The starting design is a 65-residue minibinder that lays two helices against a type II toxin-antitoxin VapC family toxin from Oscillatoriales.

Target sequence: MQALLDTNAFLFWTTNDLKLSSAARNLISNRQNEIFFSIVSAWEIVIKAQISKLSLPDSPEIYIPSRVSYYGFTPLEITMKDVLQIWHLETHHNDPFDRLLIAQAIVNNLPIITADSKFYLYDVTVIW

Starting binder sequence: QSEEEILEEQHPNRAREISRVAKERRKNASSPEEKKRIIAEAIRLLDRADERFDRELEEIERRQQ

Backbone model:
């Protein structure tokens, strides 16, 4: 099974946070599943760390590649098609990082692992 | 069935139902303004459901420590 992590799901997993649901934990921990980590989430983490809204045990330039490699997550690049898909999204969801993740999930036909129930309003499969 | 298992089952079902009702109402709405109100209400309900889930999960975990 293939799935896309949202940013918080990545952070909950890599910090072993109990807020990660049993379903999400089981999915991510199963080595037969391909778990995607988007460059969008890397960008969000860098920004939040720079403005002190996120505290990590290492800088993002160490933390992100090391955890992506260690857990065998597949980096997902941002494409023109992903960006243009945003044009077709409902405009009620304001976070630009979330909107691009949703667009990537749609374009790549990927379920998304997220605690944010607002994702149910879009044409994506939500896992939590 | 544990409290945590019940909560983890009930929350996704509630979120799916809120979303289903909102999508149905939006499909039948007669104006862009009505569609916006329907979605705004759904967002508010989904945010409240997420906050309730987090609060209840934290409470369960506190009692188990």
């Amino acid at each position: 099974m293939q799935a896309l992590l949202d940013t918080n799901a990545f952070l909950f997993w890599t910090t072993n946070d109990l807020k990660l649901s049993s379903a999400a934990r089981n999915l991510i921990s199963n080595r037969q599943n391909e778990i995607f980590f988007s460059i969008v989430s890397a960008w969000e983490i860098v920004i939040k760390a720079q403005i002190s809204k996120l505290s990590l045990p290492d800088s993002p330039e160490i933390y992100i590649p090391s955890r992506v490699s260690y857990y065998g997550f597949t980096p997902l690049e941002i494409t023109m098609k992903d960006v243009l898909q945003i044009w077709h999204l409902e405009t009620h969801h304001n976070d630009p990082f979330d909107r691009l993740l949703i667009a990537q999930a749609i374009v790549n036909n990927l379920p998304i692992i997220t605690a944010d129930s607002k994702f149910y309003l879009y044409d994506v499969t939500v896992i939590w | 069935q544990s409290e945590e298992e019940i909560l983890e089952e009930q929350h996704p079902n509630r979120a799916r139902e809120i979303s289903r009702v909102a999508k149905e109402r939006r499909k039948n709405a007669s104006s862009p303004e009505e569609k916006k109100r329907i979605i705004a209400e759904a967002i508010r309900l989904l945010d409240r459901a997420d906050e309730r889930f987090d609060r209840e999960l934290e409470e369960i975990e506190r009692r188990q420590q």

All structures and effects described here are computed predictions, plausible but unverified by measurement.

On the binder's first helix, Ala15, Arg16 and Ser19 gather around target Tyr120, while Glu8 hydrogen-bonds to target Ser22. On the second, Leu46 rests against target Ser117, Lys118 and Leu121, Asp47 pairs with target Lys118, and Asp50 hydrogen-bonds to target Ser117. Each mutant is made from the baseline, the best design so far, and compared with it.

## Position 53

Introducing tyrosine in place of Phe53 greatly increases predicted affinity. On the second helix, phenylalanine only grazes target Trp128, whereas tyrosine packs against it, and its hydroxyl may suit the partly polar indole ring. This mutant becomes the baseline.

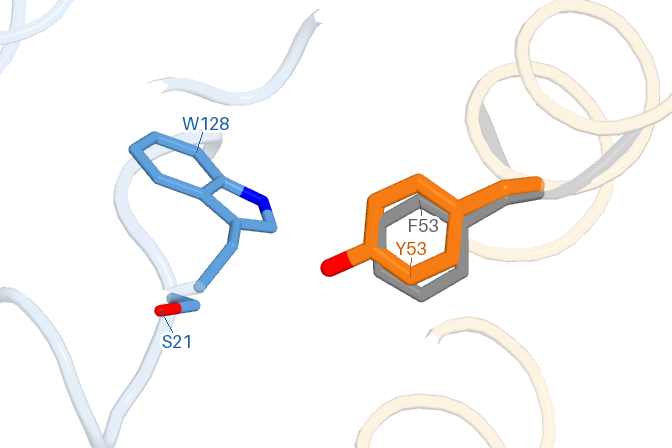
Tyrosine (orange) in place of Phe53 (gray), with target Ser21 and Trp128 (blue). Throughout, dashed lines are the polar contacts of just the one model drawn; the text follows the consensus of the predictions, so the two can differ.

## Positions 47 and 58

With tryptophan in place of Asp47 and arginine in place of Glu58, modelled binding strength seems far lower than the baseline's. Neither new side chain holds a stable target contact. Losing the salt bridge to target Lys118 is a plausible cause, although the two mutations are not separated.

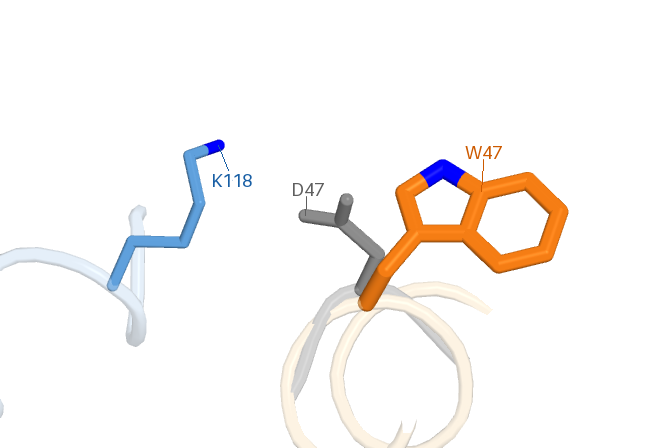
Tryptophan in place of Asp47, with target Lys118.

## Positions 46 and 61

The predicted effect of lysine in place of Leu46 and leucine in place of Glu61 is to reduce binding sharply. The mutant cannot be placed reliably on the target. A positive charge probably fits poorly between target Lys118 and Leu121, but replacing Glu61, which lay against target Leu18, may also matter.

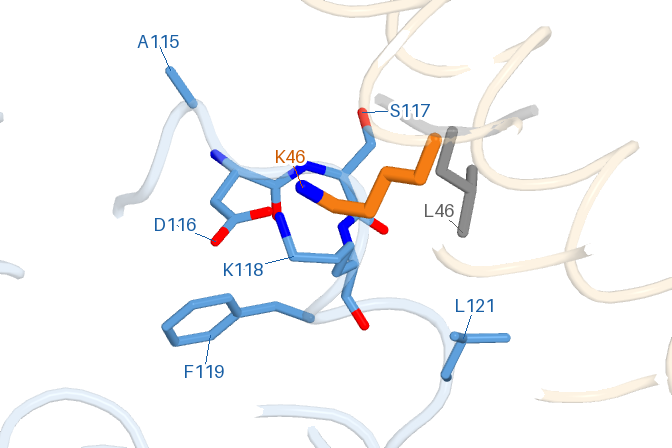
Lysine in place of Leu46, overlaid on the earlier pose, with target Ser117, Lys118 and Leu121.

## Position 8

Once arginine stands in place of Glu8, the binder is expected to grip more loosely than the baseline. Glutamate hydrogen-bonds to the side chain and backbone of target Ser22. Arginine, a donor rather than an acceptor, bonds to the backbone of target Leu18 instead, and binder Tyr53 loses its packing against target Trp128.

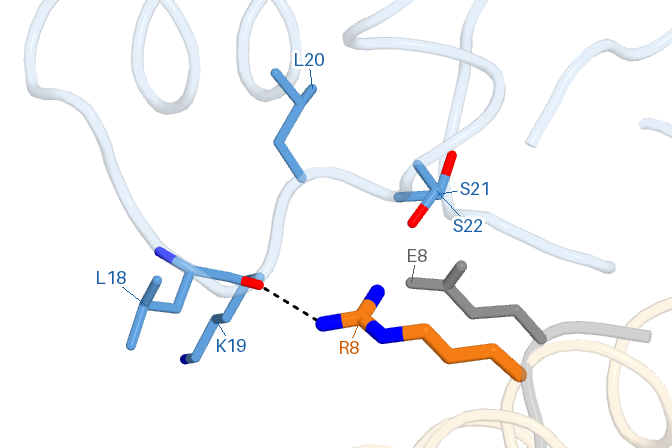
Arginine in place of Glu8, with target Leu18, Ser21 and Ser22.

## Position 15

Glutamine in place of Ala15 renders the binder far weaker in predicted binding, with no dependable bound arrangement. Alanine's methyl group sits against target Tyr120, which probably leaves no room for a longer side chain.

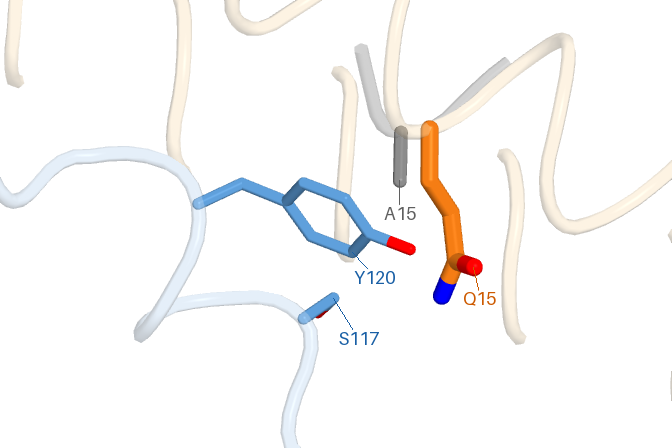
Glutamine in place of Ala15, with target Ser117 and Tyr120.

## Positions 50 and 53

With asparagine in place of Asp50 and lysine in place of Tyr53, computed affinity moves steeply downward, and the binder's placement becomes uncertain. The mutations alter both a hydrogen-bond acceptor for target Ser117 and the aromatic partner of target Trp128, so either or both could be responsible.

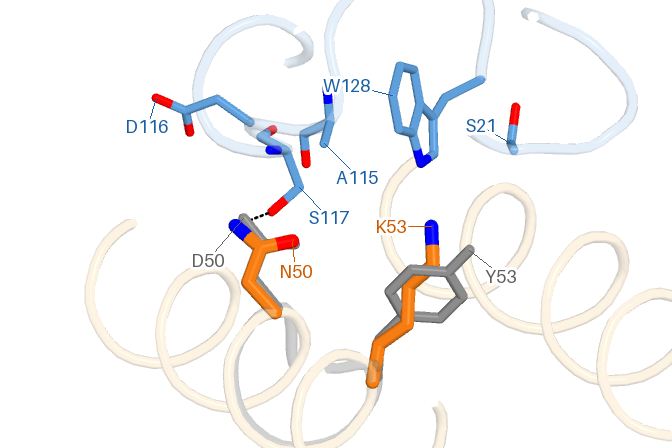
Asparagine in place of Asp50 and lysine in place of Tyr53, with target Asp116, Ser117 and Trp128.

## Position 12

Introducing valine in place of Pro12 increases predicted affinity. Proline, on the first helix, only brushes target Tyr120 and Trp128, whereas branched, nonpolar valine packs against the tryptophan, which likely explains the gain. Target Ser117 also trades a hydrogen bond with binder His11 for one with the backbone of binder Leu46. This mutant becomes the baseline.

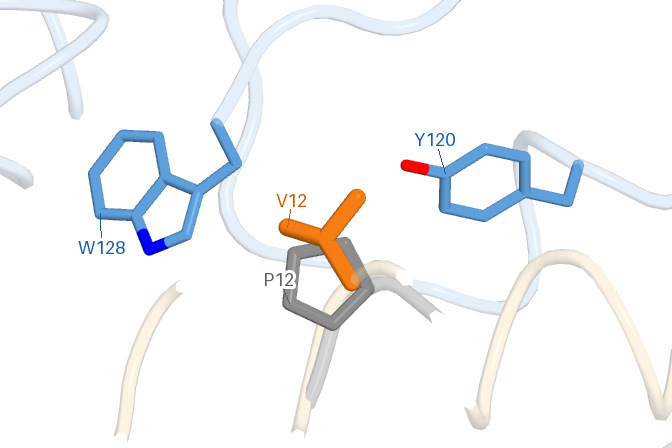
Valine in place of Pro12, with target Tyr120 and Trp128.

## Position 15 again

Modelled binding strength with arginine in place of Ala15 seems far below the baseline's, and no reliable complex emerges. As with glutamine, a long polar side chain appears unable to fit where alanine meets target Tyr120.

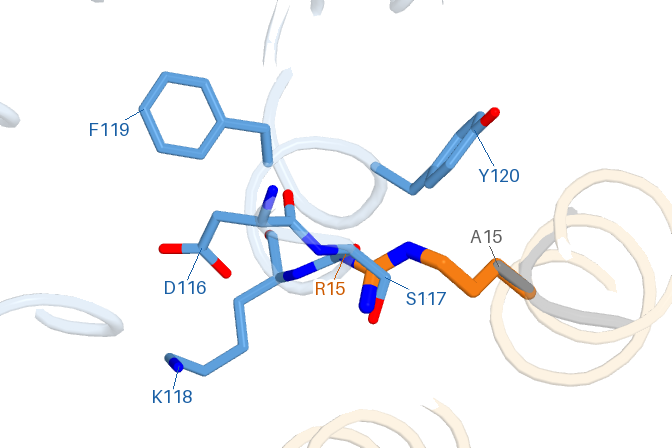
Arginine in place of Ala15, overlaid on the earlier pose, with target Ser117, Lys118 and Tyr120.

## Position 8 again

What lysine in place of Glu8 does to predicted binding is reduce it. Lysine leaves target Ser21 and Ser22 to lie against target Trp128 and bond to its backbone, while binder Val12 and Tyr53 lose their hold on that tryptophan. Both positive replacements thus give up the serine hydrogen bonds and appear to disturb nearby packing.

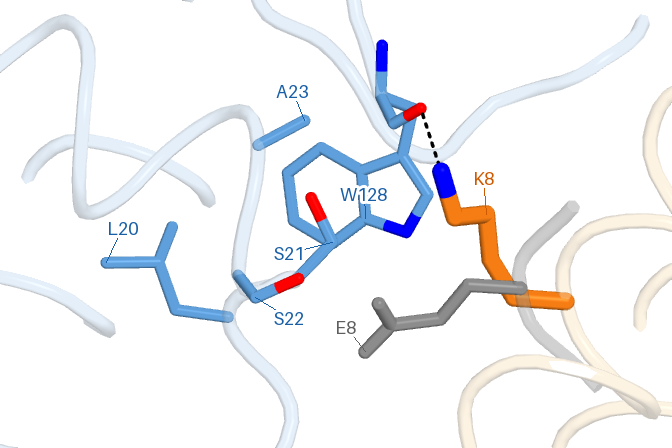
Lysine in place of Glu8, with target Ser21, Ser22 and Trp128.

## Positions 42 and 43

Once glutamate is in place of Ala42 and phenylalanine in place of Ile43, the binder is expected to grip far more loosely. Ala42 lay at the edge of target Leu121, and Ile43 against target His92 and Lys118. The mutant has no trustworthy docked position, and a charge beside the leucine or crowding by the ring could each account for that.

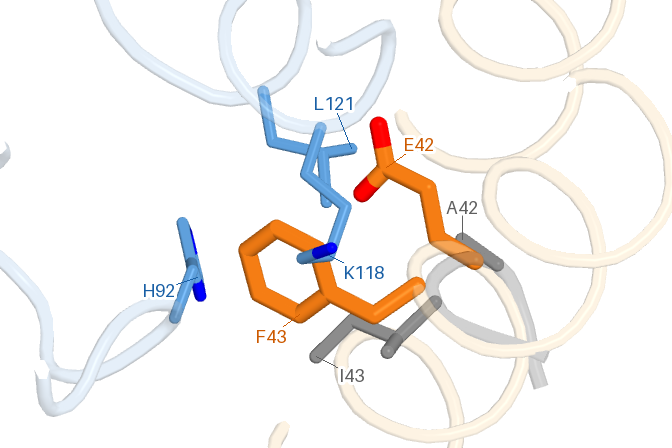
Glutamate in place of Ala42 and phenylalanine in place of Ile43, overlaid on the earlier pose, with target His92, Lys118 and Leu121.

## Position 19

Tryptophan in place of Ser19 renders the modelled binder much less potent at binding. It keeps serine's contacts with target Tyr120 and reaches target Leu121. However, binder Lys23 loses its hold on both, and binder Ile43 leaves target Lys118, suggesting that the bulky ring displaces its neighbours.

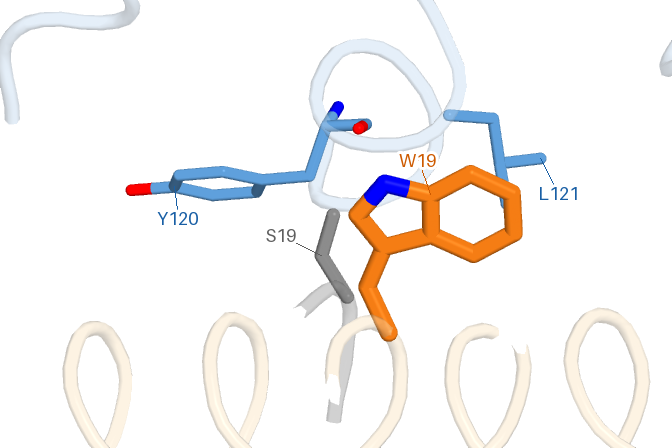
Tryptophan in place of Ser19, with target Tyr120 and Leu121.

## Position 53 again

With phenylalanine back in place of Tyr53, computed affinity moves downward. In this baseline, tyrosine both packs against and hydrogen-bonds to target Trp128. Removing the hydroxyl loses those contacts and the packing of binder Val12, so it seems to help organise this patch.

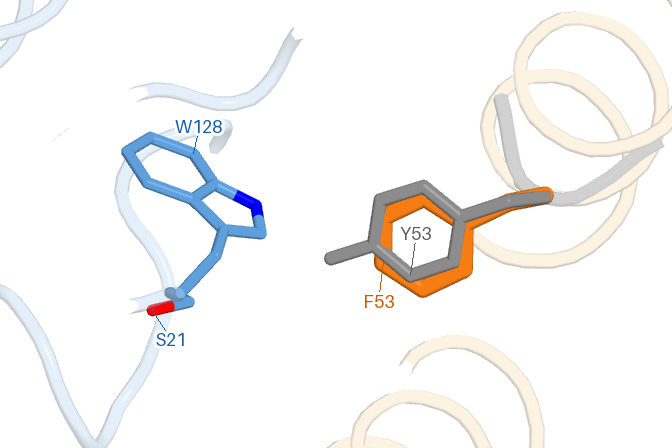
Phenylalanine in place of Tyr53, with target Ser21 and Trp128.

## Position 47

Introducing glutamate in place of Asp47 leaves predicted affinity essentially unchanged. The longer acid keeps the salt bridge to target Lys118 and adds packing against it, so charge seems to matter more than length. The baseline keeps Asp47.

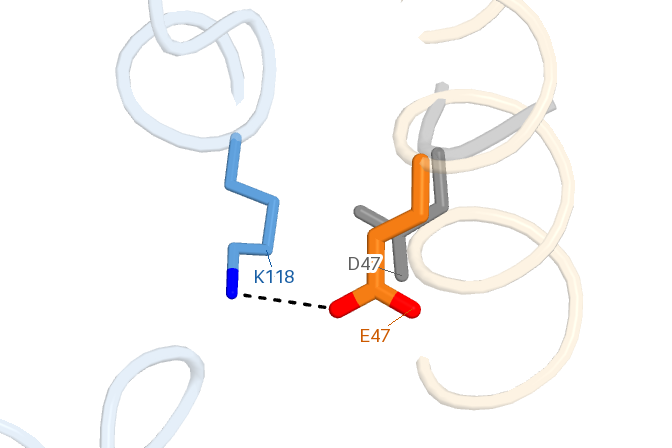
Glutamate in place of Asp47, with target Lys118.

## Position 39

Modelled binding strength with threonine in place of Ile39 seems level with the baseline's. Both branched side chains rest on target His92, which apparently tolerates a smaller, more polar partner. The mutation is not carried forward.

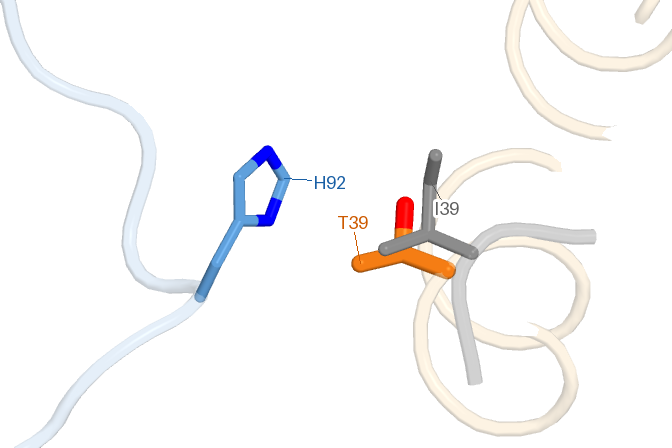
Threonine in place of Ile39, with target His92.

## Positions 53 and 57

The predicted effect of isoleucine in place of Tyr53 and arginine in place of Leu57 is a large loss of binding. Isoleucine makes no lasting contact, and binder Val12 also comes away from target Trp128. Arginine, like leucine before it, only skims the target near its Lys19. Loss of tyrosine is the likelier cause, although arginine is not tested alone.

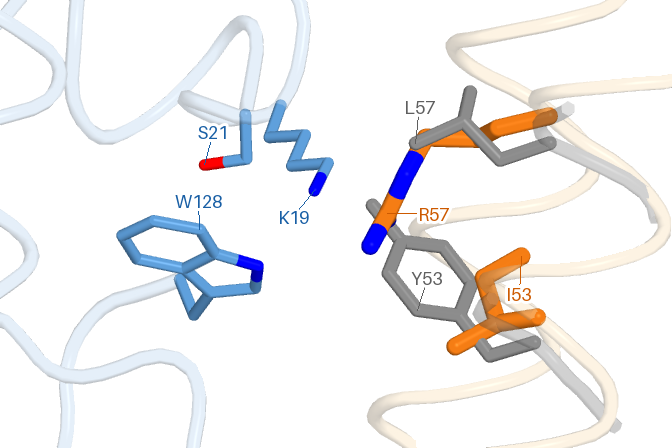
Isoleucine in place of Tyr53 and arginine in place of Leu57, with target Lys19, Ser21 and Trp128.

## Position 43

Once phenylalanine alone is in place of Ile43, the binder is expected to grip about as tightly as the baseline. The ring keeps contact with target His92 and Lys118 and adds target His93 and Leu121; the contacts do not explain why this brings no gain. Its tolerance points to glutamate at binder position 42, alone or in combination, as the earlier double mutant's problem. Ile43 stays.

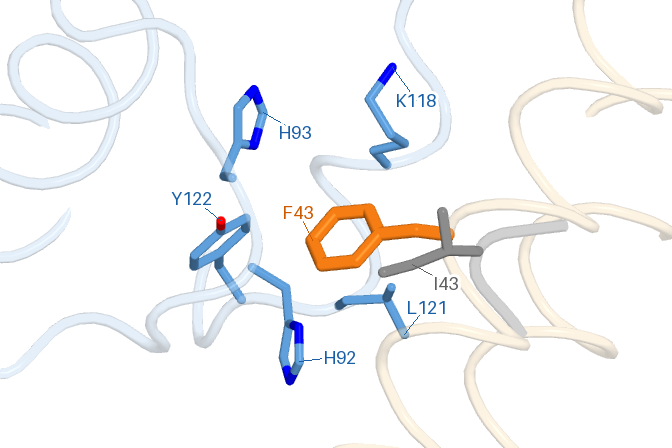
Phenylalanine in place of Ile43, with target His92, His93, Lys118 and Leu121.

## Positions 19 and 23

Alanine in place of Ser19 and leucine in place of Lys23 render the binder more potent in predicted binding. Both first-helix positions give up hydrogen bonds to the backbone of target Tyr120, but alanine still packs against that residue and leucine against target Leu121. Nonpolar groups may suit this surface better because they cost less to remove from water, though neither mutation can be credited alone. Both are kept.

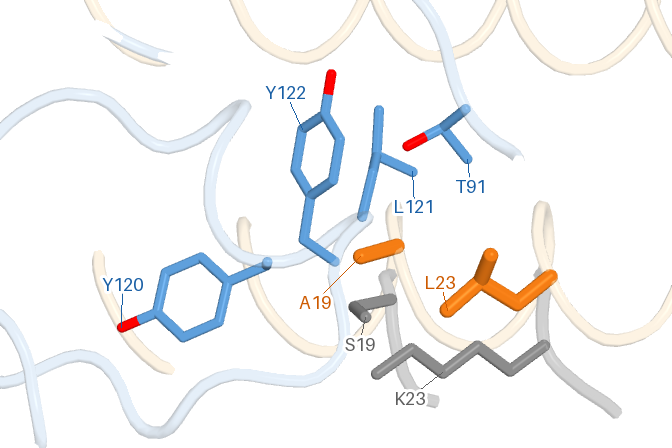
Alanine in place of Ser19 and leucine in place of Lys23, with target Tyr120 and Leu121.

## What the predictions favor

The best design carries Val12, Ala19, Leu23 and Tyr53. It has a confidently modelled interface and is predicted to bind far better than the starting design.

Final binder sequence: QSEEEILEEQHVNRAREIARVALERRKNASSPEEKKRIIAEAIRLLDRADERYDRELEEIERRQQ

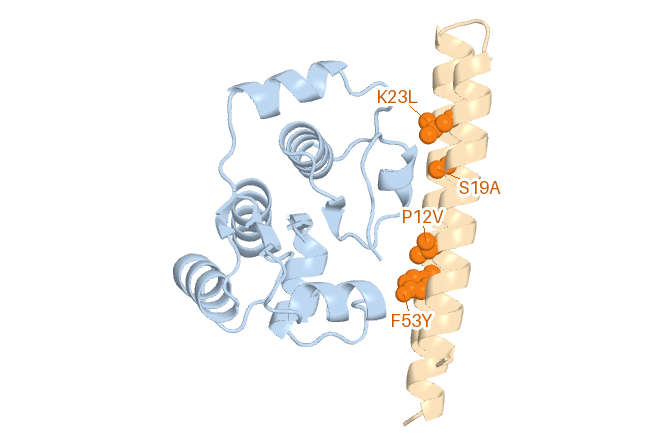
The final complex, with the target pale blue, the binder pale orange and the mutated side chains as orange spheres.

The predictions favor compact nonpolar packing around target Tyr120 and Leu121, with alanine at binder positions 15, 19 and 42 and leucine at 23 and 46. Target Trp128 is best served by valine at binder position 12 and tyrosine, with its hydroxyl, at 53. The favored polar contacts come from binder acids: Glu8 for target Ser22, either acid at 47 for target Lys118, and probably Asp50 for target Ser117. Binder positions 39 and 43 accept some variation.

The predictions disfavor long or bulky side chains at binder positions 15 and 19, positive charge at 8, and loss of tyrosine at 53. Charges at 42 and 46 also look unfavorable, although that evidence comes only from double mutants.